Side-chain replacements in a nanobody against an OmpA-like domain

The starting design is a 120-residue nanobody modelled against the strands and an adjoining loop of an OmpA-like domain-containing protein from Gammaproteobacteria.

Target: MHHIRFKWLAASCFLFFITGCSHVPPQPPPPKQYGEFCSQARECKFLTKLHKKKVVVSFYGDAIYLNVASDQLFEGRQTALTVKSADTMEAIADFLSCYQKITIKVTGYSGAFMTDAENQAYGKQQADAVVQYLWKACVHARMIYATSHSLPAGTKDYLVIETNKLP

Starting design: EVQLVESGGGLVQPGGSLRLSCTTSTSFPFVFLMGWYRQAPGKQRELVASIVVDGSANYADSMKGRFTISRDNARNTVFLEMNNLTTEDTAVYYCNALVPRGLFDDDTYWGQGTQVTVSS

Structure prediction before any mutation:
Amino acid sequence: MHHIRFKWLAASCFLFFITGCSHVPPQPPPPKQYGEFCSQARECKFLTKLHKKKVVVSFYGDAIYLNVASDQLFEGRQTALTVKSADTMEAIADFLSCYQKITIKVTGYSGAFMTDAENQAYGKQQADAVVQYLWKACVHARMIYATSHSLPAGTKDYLVIETNKLP
Amino acid sequence: EVQLVESGGGLVQPGGSLRLSCTTSTSFPFVFLMGWYRQAPGKQRELVASIVVDGSANYADSMKGRFTISRDNARNTVFLEMNNLTTEDTAVYYCNALVPRGLFDDDTYWGQGTQVTVSS
């Protein structure tokens, strides 16, 4: 299990691109490395810090998913980021700052209540707090927005931060 | 498109055990939540268990202690170990996956279901 996590990170950090040309309007070159604003070594340091904070990072094509349990960021049923969340949120923002021309969707997943509507409203409030933090952190995103989704009652709450590249 | 393939259902005597499995048909790497639901004849579909990508499991109260959910993230596979089965566990069992998608809403995917029949 431990080796599988580092294998994923190592494989992602060694990704290279080939310079491309086009007969249509100029397009940005393929990514030279994982994040345009960071060296491979620096990005790997940020990924290690996220892992230590129990933030699960997944890569799929150009998309990146960061999954973090809500109880690392919020106290009880509150919707304001706690002081203890500061290190985790800083690690997230540092990693995201490696990228440009991205959109960021923050989804609040909640099973804290018995109805889908209450879970969606609560999850949205949690996601809004994370979105506000990322805007203040000056992450290089064209759009940062919040959504929510209900989970089965009793399911632990999560935040999933998804990035997508813009053309 | 994500497709879910269930297996492991069948006929078993009361007190017996079964292991259900469900695998995604694609290499879609981020399945946030996987779970098992069941529907007995004439009843509504109900949650049995669900499991988040980090391994955190949630069980319906009536299933605690008899059923165990687990997942293998490397193979995108979810399992349901069912022990001490009774005739009340007879149902079609459905695999479920919650998959985040890009700029739009997340999608929920369902398998076709696998029949579990408990009879003496």
């Amino acid at each position: 299990m431990h080796h599988i996590r580092f294998k994923w990170l190592a494989a992602s950090c060694f990704l290279f691109f080939i310079t491309g040309c086009s007969h249509v309007p100029p397009q940005p070159p393929p990514p030279k490395q994982y994040g345009e604003f960071c060296s491979q070594a620096r990005e790997c340091k940020f990924l290690t810090k996220l892992h230590k904070k129990k933030v699960v990072v997944s890569f799929y094509g150009d998309a990146i998913y960061l999954n973090v349990a809500s109880d690392q960021l919020f106290e009880g049923r509150q919707t304001a980021l706690t002081v203890k969340s500061a290190d985790t949120m800083e690690a997230i923002a540092d990693f995201l700052s490696c990228y440009q021309k991205i959109t960021i969707k923050v989804t609040g997943y909640s099973g804290a209540f018995m109805t889908d509507a209450e879970n969606q409203a609560y999850g949205k409030q949690q996601a809004d707090a994370v979105v506000q933090y990322l805007w203040k952190a000056c992450v290089h995103a064209r759009m940062i927005y919040a959504t929510s989704h209900s989970l089965p009652a009793g399911t632990k709450d999560y935040l999933v931060i998804e990035t997508n590249k813009l053309p | 498109e994500v497709q879910l393939v269930e297996s492991g259902g069948g006929l078993v005597q009361p007190g017996g055990s079964l292991r259900l499995s469900c695998t995604t048909s694609t290499s879609f790497p981020f399945v946030f939540l996987m779970g098992w639901y069941r529907q007995a004849p004439g009843k509504q579909r109900e949650l049995v268990a669900s499991i988040v990508v980090d391994g955190s499991a949630n069980y319906a109260d009536s299933m605690k202690g008899r059923f165990t959910i687990s997942r293998d993230n490397a193979r995108n596979t979810v399992f349901l170990e069912m022990n001490n089965l009774t005739t009340e566990d007879t149902a079609v069992y459905y695999c479920n996956a919650l998959v985040p998608r890009g700029l739009f809403d997340d999608d929920t995917y369902w398998g076709q279901g696998t029949q579990v029949t408990v009879s003496s």

Numbering runs sequentially along each chain, without an antibody scheme. In the binder's first binding loop, CDR1, Phe28 and Pro29 rest on target Tyr60, while Phe30 and Phe32 cover a patch including target Tyr65, Tyr109, Tyr158 and Val160. CDR2 meets target Tyr158 and the loop around Thr155. CDR3 lies against target Tyr109 and His149 and makes polar bonds with target Lys105.

All structures here, and all gains, losses and ties, are computed rather than measured. Each candidate is made from the current lead, initially the starting design, and its replacements carry forward only if it takes over.

Candidate 1. Does G102E in CDR3 tend to improve or spoil binding? Result: It tends to spoil predicted binding. The backbone of binder Gly102 hydrogen-bonds to target Lys105 and Glu162. Glutamate instead forms a salt bridge with that lysine and a hydrogen bond to target Tyr145, but sits near the like charge of Glu162. The binder shifts and its Phe104 and Asp106 each lose a hydrogen bond, costs that probably outweigh the gains.

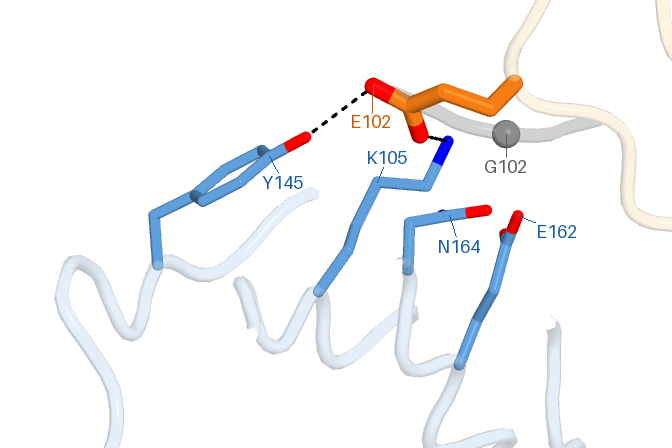
G102E beside target Lys105, Tyr145 and Glu162, with the old side chain gray, the new one orange and target residues blue. Throughout, dashed lines are the polar contacts of just the one model drawn; the text follows the consensus of the predictions, so the two can differ.

Candidate 2. Is binding enhanced by G102Y in CDR3? Result: No, predicted binding is essentially unaltered. Tyrosine leans on target Asn164 in place of glycine's backbone bonds to target Lys105 and Glu162. This apparently even trade suggests that bulk alone is not the trouble with glutamate.

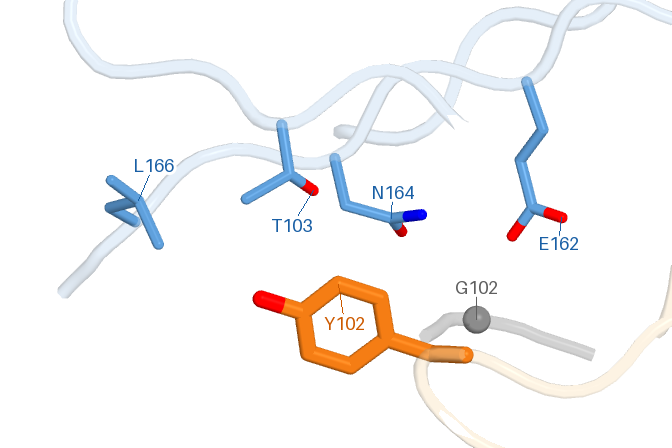
G102Y with target Thr103, Glu162, Asn164 and Leu166.

Candidate 3. Following F32Y in CDR1, S56L in CDR2, and R101Y and D105E in CDR3, how does the binder compare with the current lead? Result: It is predicted to bind far worse, and cannot be placed reliably on the target. In the lead, Phe32 nestles among target Asn67, Tyr109, Leu151, Tyr158 and Val160, while the other three residues make little or no contact. A hydroxyl may suit that largely hydrophobic patch poorly, but its effect is not isolated.

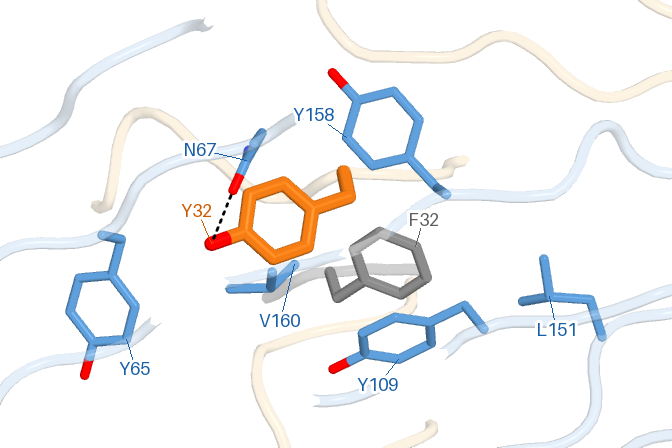
F32Y among target Tyr109, Leu151, Tyr158 and Val160.

Candidate 4. Is F30Y in CDR1 an upgrade? Result: Yes, a predicted upgrade, and it becomes the current lead. Binder Phe30 lies against target Ser58, Tyr65 and Val160. Tyrosine keeps the first two, trades Val160 for target Tyr60 and hydrogen-bonds to target Asn67. The site seems to welcome an aromatic ring with a polar tip.

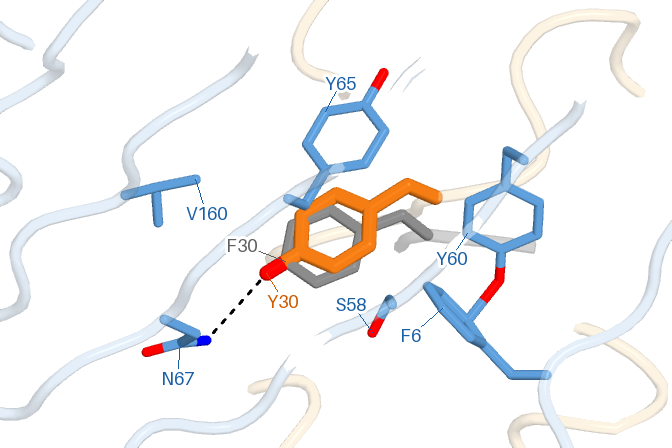
F30Y with target Ser58, Tyr60, Tyr65 and Asn67.

Candidate 5. In what direction, if any, does F28N in CDR1 move binding? Result: Predicted binding stays put, and so does the lead. Binder Phe28 has no lasting contact in the current lead, and asparagine only grazes target Tyr60, so the ring appears dispensable. The bond from binder Tyr30 to target Asn67 also disappears, suggesting it is not essential.

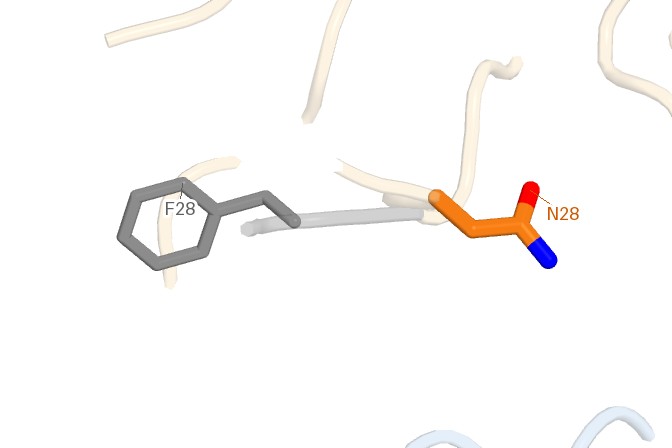
F28N with the old binder laid onto the new pose and no target residue near enough to draw.

Candidate 6. With L103I in CDR3, does the binder hold the target more tightly or more loosely than the current lead? Result: More loosely, by prediction. Leucine rests on target Thr103, whereas isoleucine meets target Tyr145. Nearby, binder Gly102 loses its backbone bond to target Glu162, and target Lys105 loses its bond to binder Phe104 and salt bridge with binder Asp106. Branching closer to the backbone may disturb the loop's shape.

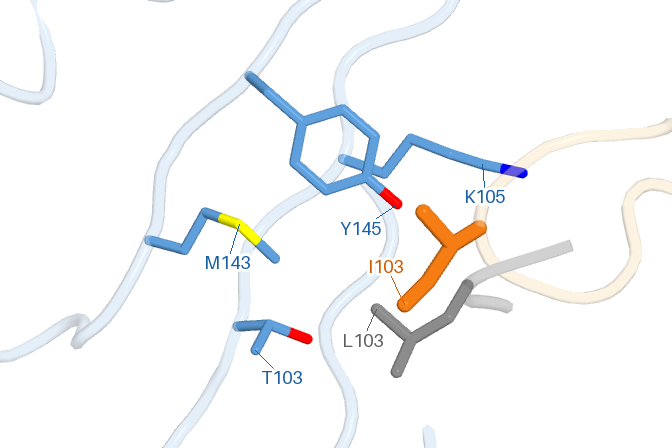
L103I with target Thr103, Lys105, Met143 and Tyr145.

Candidate 7. Do F28N and P29F in CDR1, N58H in CDR2 and L103F in CDR3 together tend to improve or spoil binding? Result: They tend to improve predicted binding, and all four enter the current lead. Binder His58 lies along target Gly154 and Thr155, replacing asparagine's hydrogen bond to the backbone of target Ala153. Binder Asn28 and Phe29 only brush target Tyr60, where Pro29 had rested, and binder Phe103 gives up leucine's contact with target Thr103. Target Asn67 gains contact with binder Val53 but loses its bond to binder Tyr30, and binder Gly102 releases target Lys105. The new CDR2 packing may help, though no single replacement can be credited.

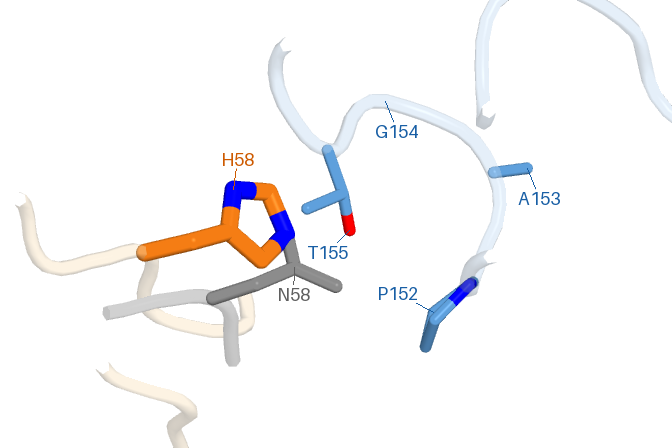
N58H beside target Pro152, Ala153, Gly154 and Thr155.

Candidate 8. Is binding enhanced by Y30F in CDR1 with V52L, A57T and H58N in CDR2? Result: No, predicted binding is diminished. Binder Phe30 lacks the contact with target Val160 that Tyr30 makes in the current lead, and binder Val53 leaves target Asn67. Yet binder Leu52 adds target Thr155 and Lys156 to valine's contact with Tyr158, while binder Asn58 and Gly102 regain hydrogen bonds. Binder position 57 stays off the interface. Extra contacts evidently need not help, and the cause of the decline is not isolated.

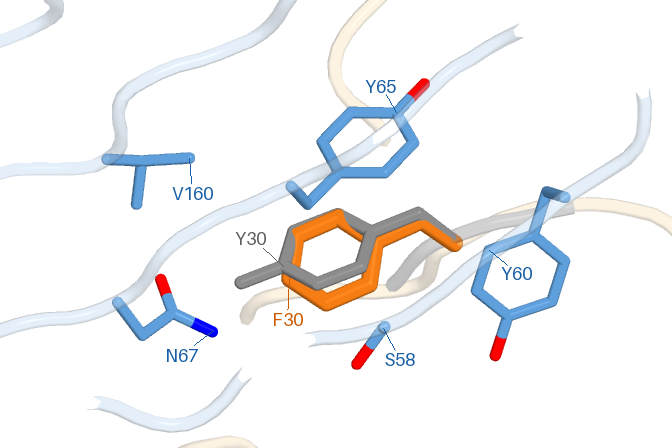
Y30F with target Ser58, Tyr60, Tyr65 and Val160.

Candidate 9. Following R101F in CDR3, how does the binder compare with the current lead? Result: It is expected to bind far worse. Arginine only skims target Lys105, while phenylalanine sits among target Val56, Asn67, Val68, Ala69 and Tyr158 with the binder docked differently. Those contacts probably come at the expense of the established arrangement.

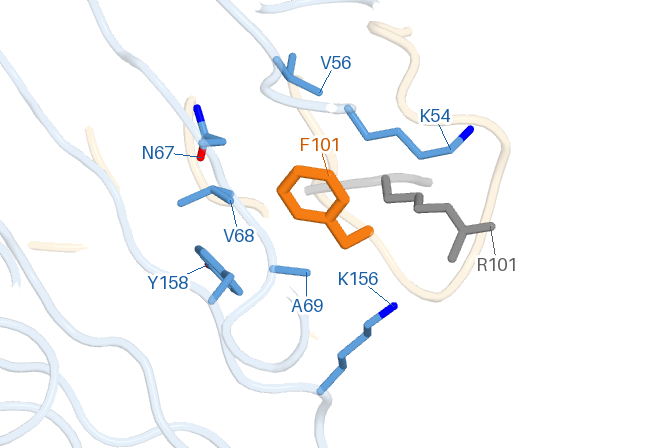
R101F near target Val56, Asn67 and Tyr158, with the old binder laid onto the new pose.

Candidate 10. Is P100L in CDR3 an upgrade? Result: No, a large predicted downgrade. Proline rests against target Tyr65; leucine meets target Asn67 and Tyr158 in a different binding orientation. Proline's ring restricts the backbone and may hold CDR3 in a shape that fits these strands.

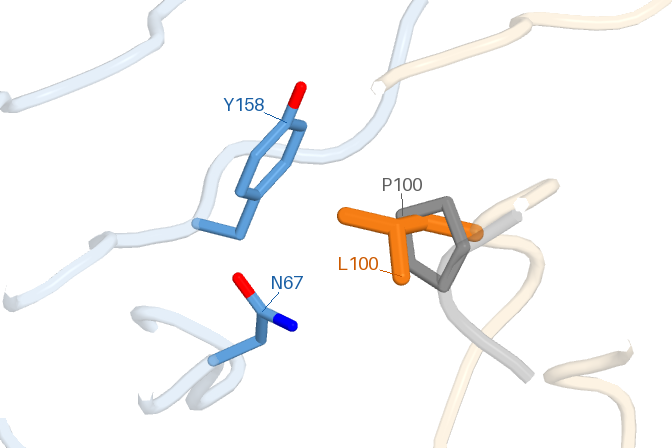
P100L near target Asn67 and Tyr158, with the old binder overlaid on the new pose.

Candidate 11. In what direction, if any, does D107R in CDR3 move binding? Result: Upward, as predicted, and this becomes the current lead. Aspartate touches target His149, but arginine has no lasting target contact. Binder Asp106 now settles against target Tyr109 and His149, and binder Gly102 recovers its backbone bond to target Lys105. The benefit therefore looks indirect, perhaps through better seating of the loop.

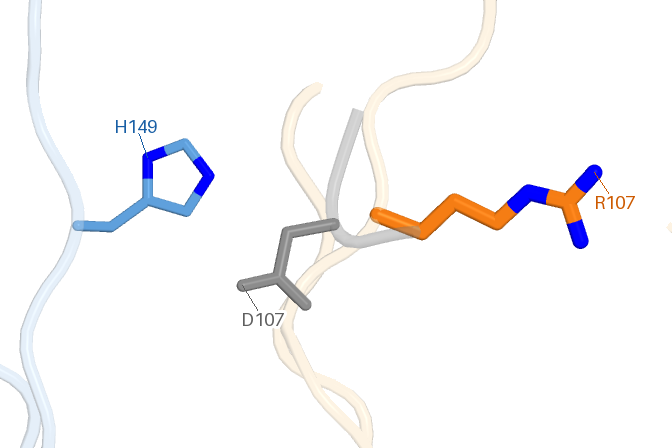
D107R beside target His149.

Candidate 12. With Y30L and F32Y in CDR1 and L98I and D106N in CDR3, is binding tighter or looser than in the current lead? Result: Far looser in the prediction, with no dependable placement of the binder. All four original residues are well engaged: the rings share target Val160, Leu98 covers target Tyr109 and His149, and Asp106 pairs with target Lys105. Neutral asparagine cannot keep that salt bridge, but any of the replacements could contribute.

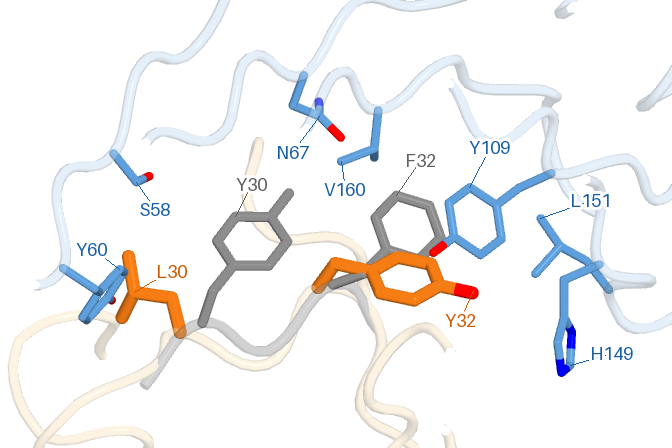
F32Y and Y30L near target Tyr60, Tyr109 and Val160, with the variant laid onto the earlier design's pose.

Candidate 13. Does L98F in CDR3 tend to improve or spoil binding? Result: It spoils predicted binding badly. Like leucine, phenylalanine touches target Tyr109 and His149. However, binder Asp106 loses its packing and hydrogen bond with that tyrosine, and binder Phe104 loses its backbone bond to target Lys105. The larger ring plausibly crowds out its neighbours.

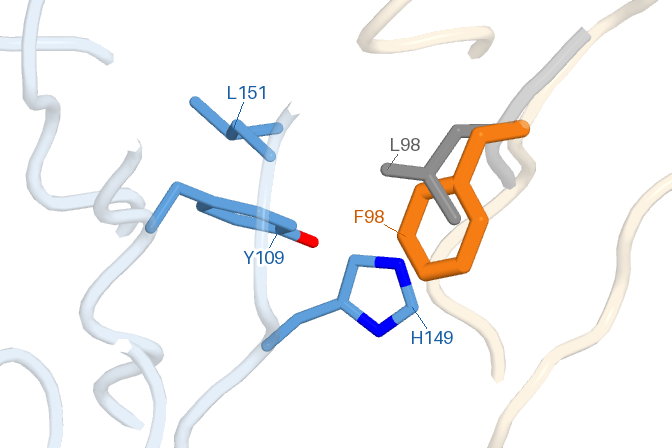
L98F with target Tyr109, His149 and Leu151.

Candidate 14. Is binding enhanced by V52L, D54L and H58I in CDR2 with L98T in CDR3? Result: No, modelled binding is greatly diminished. The binder shifts, and none of the four positions keeps a stable contact, giving up their hold on target Tyr158, Gly154, Thr155, Tyr109 and His149. Binder Tyr30 and Val53 also lose packing. Leucine cannot replace the hydrogen bond from binder Asp54 to target Tyr158, one possible cause among several.

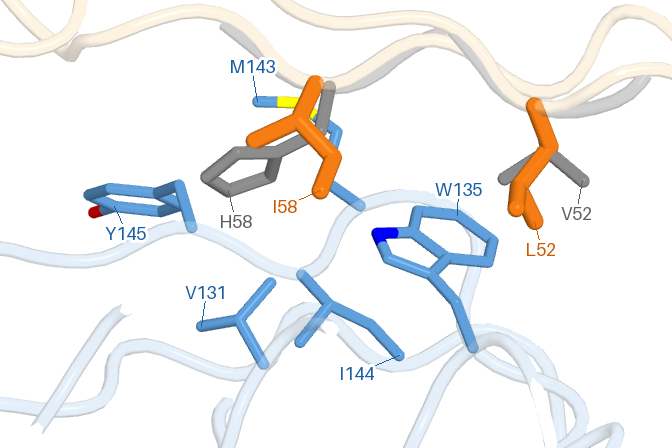
H58I and V52L with target Val131, Trp135, Met143 and Tyr145, the old binder laid onto the new pose.

Candidate 15. Following S56R in CDR2, how does the binder compare with the current lead? Result: Its computed binding is far worse. Serine lightly touches target Lys156 and Tyr158, whereas arginine forms a salt bridge with target Glu162 as the binder shifts. A long, positive side chain may fit poorly near that lysine, and the new bridge apparently does not compensate.

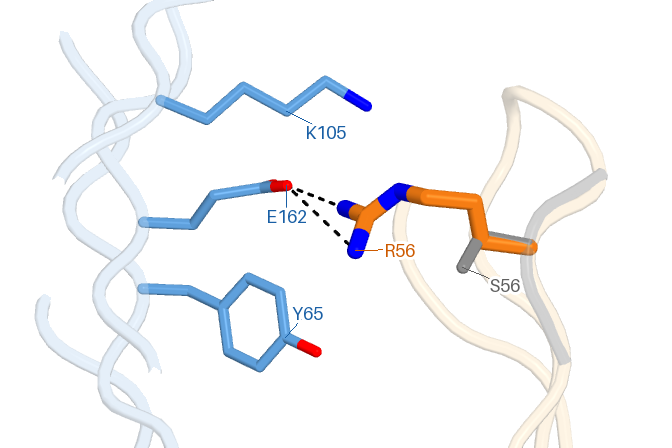
S56R with target Tyr65, Lys105 and Glu162, the old binder overlaid on the new pose.

Candidate 16. Is Y30L in CDR1 an upgrade? Result: No, a steep predicted downgrade. Leucine keeps tyrosine's contacts with target Tyr60 and Tyr65 but loses target Ser58 and Val160. Binder Val53 leaves target Asn67, although binder His58 gains a bond to the backbone of target Ala153. A broad, flat ring seems to fill this site better.

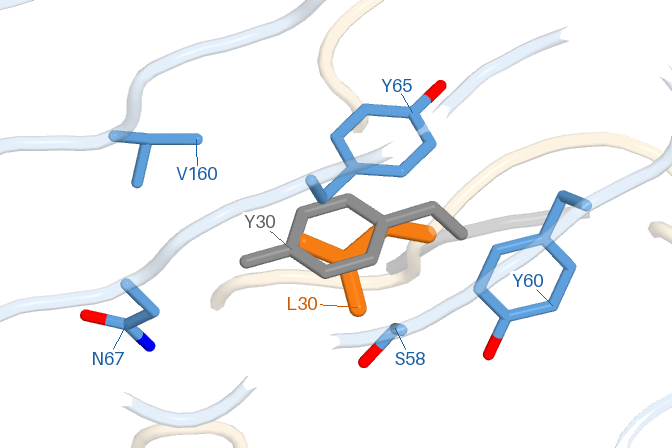
Y30L among target Ser58, Tyr60, Tyr65 and Val160.

The best design overall is candidate 11, carrying F28N, P29F, F30Y, N58H, L103F and D107R. It is predicted to bind far better than the starting design, and its interface is modelled with confidence.

Final design: EVQLVESGGGLVQPGGSLRLSCTTSTSNFYVFLMGWYRQAPGKQRELVASIVVDGSAHYADSMKGRFTISRDNARNTVFLEMNNLTTEDTAVYYCNALVPRGFFDDRTYWGQGTQVTVSS

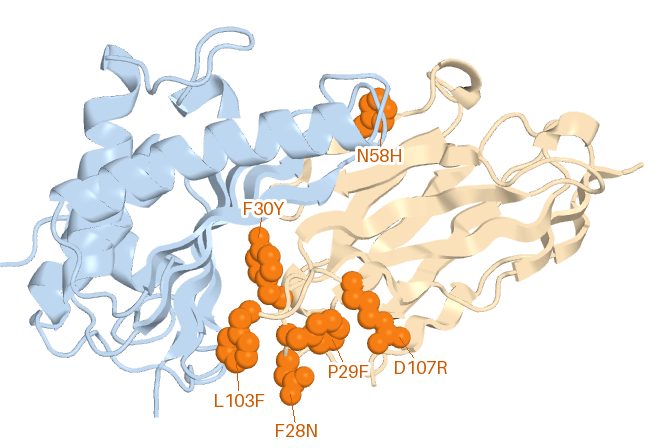
The whole final complex, with the target pale blue, the binder pale orange and side chains that differ from the start as orange spheres.

Against this target, the predictions favor aromatic rings in CDR1. Binder Tyr30, preferred to phenylalanine and strongly to leucine, covers target Ser58, Tyr60, Tyr65 and Val160, while binder Phe32 spans target Tyr109, Leu151, Tyr158 and Val160. The favored design also sets Val52 and hydrogen-bonding Asp54 against target Tyr158, Val53 against target Asn67, His58 along target Gly154 and Thr155, and framework Leu47 on target Pro152. Of these binder positions, only 30 is tested alone.

In CDR3, the predictions favor Pro100, leucine over phenylalanine at 98, and arginine over aspartate at 107. These appear to support a polar network in which binder Asp106 and the backbones of Gly102 and Phe104 hold target Lys105. They disfavor glutamate at binder position 102, isoleucine at 103, phenylalanine at 101 and arginine at 56, each of which makes new contacts while disturbing existing bonds or the way the binder sits.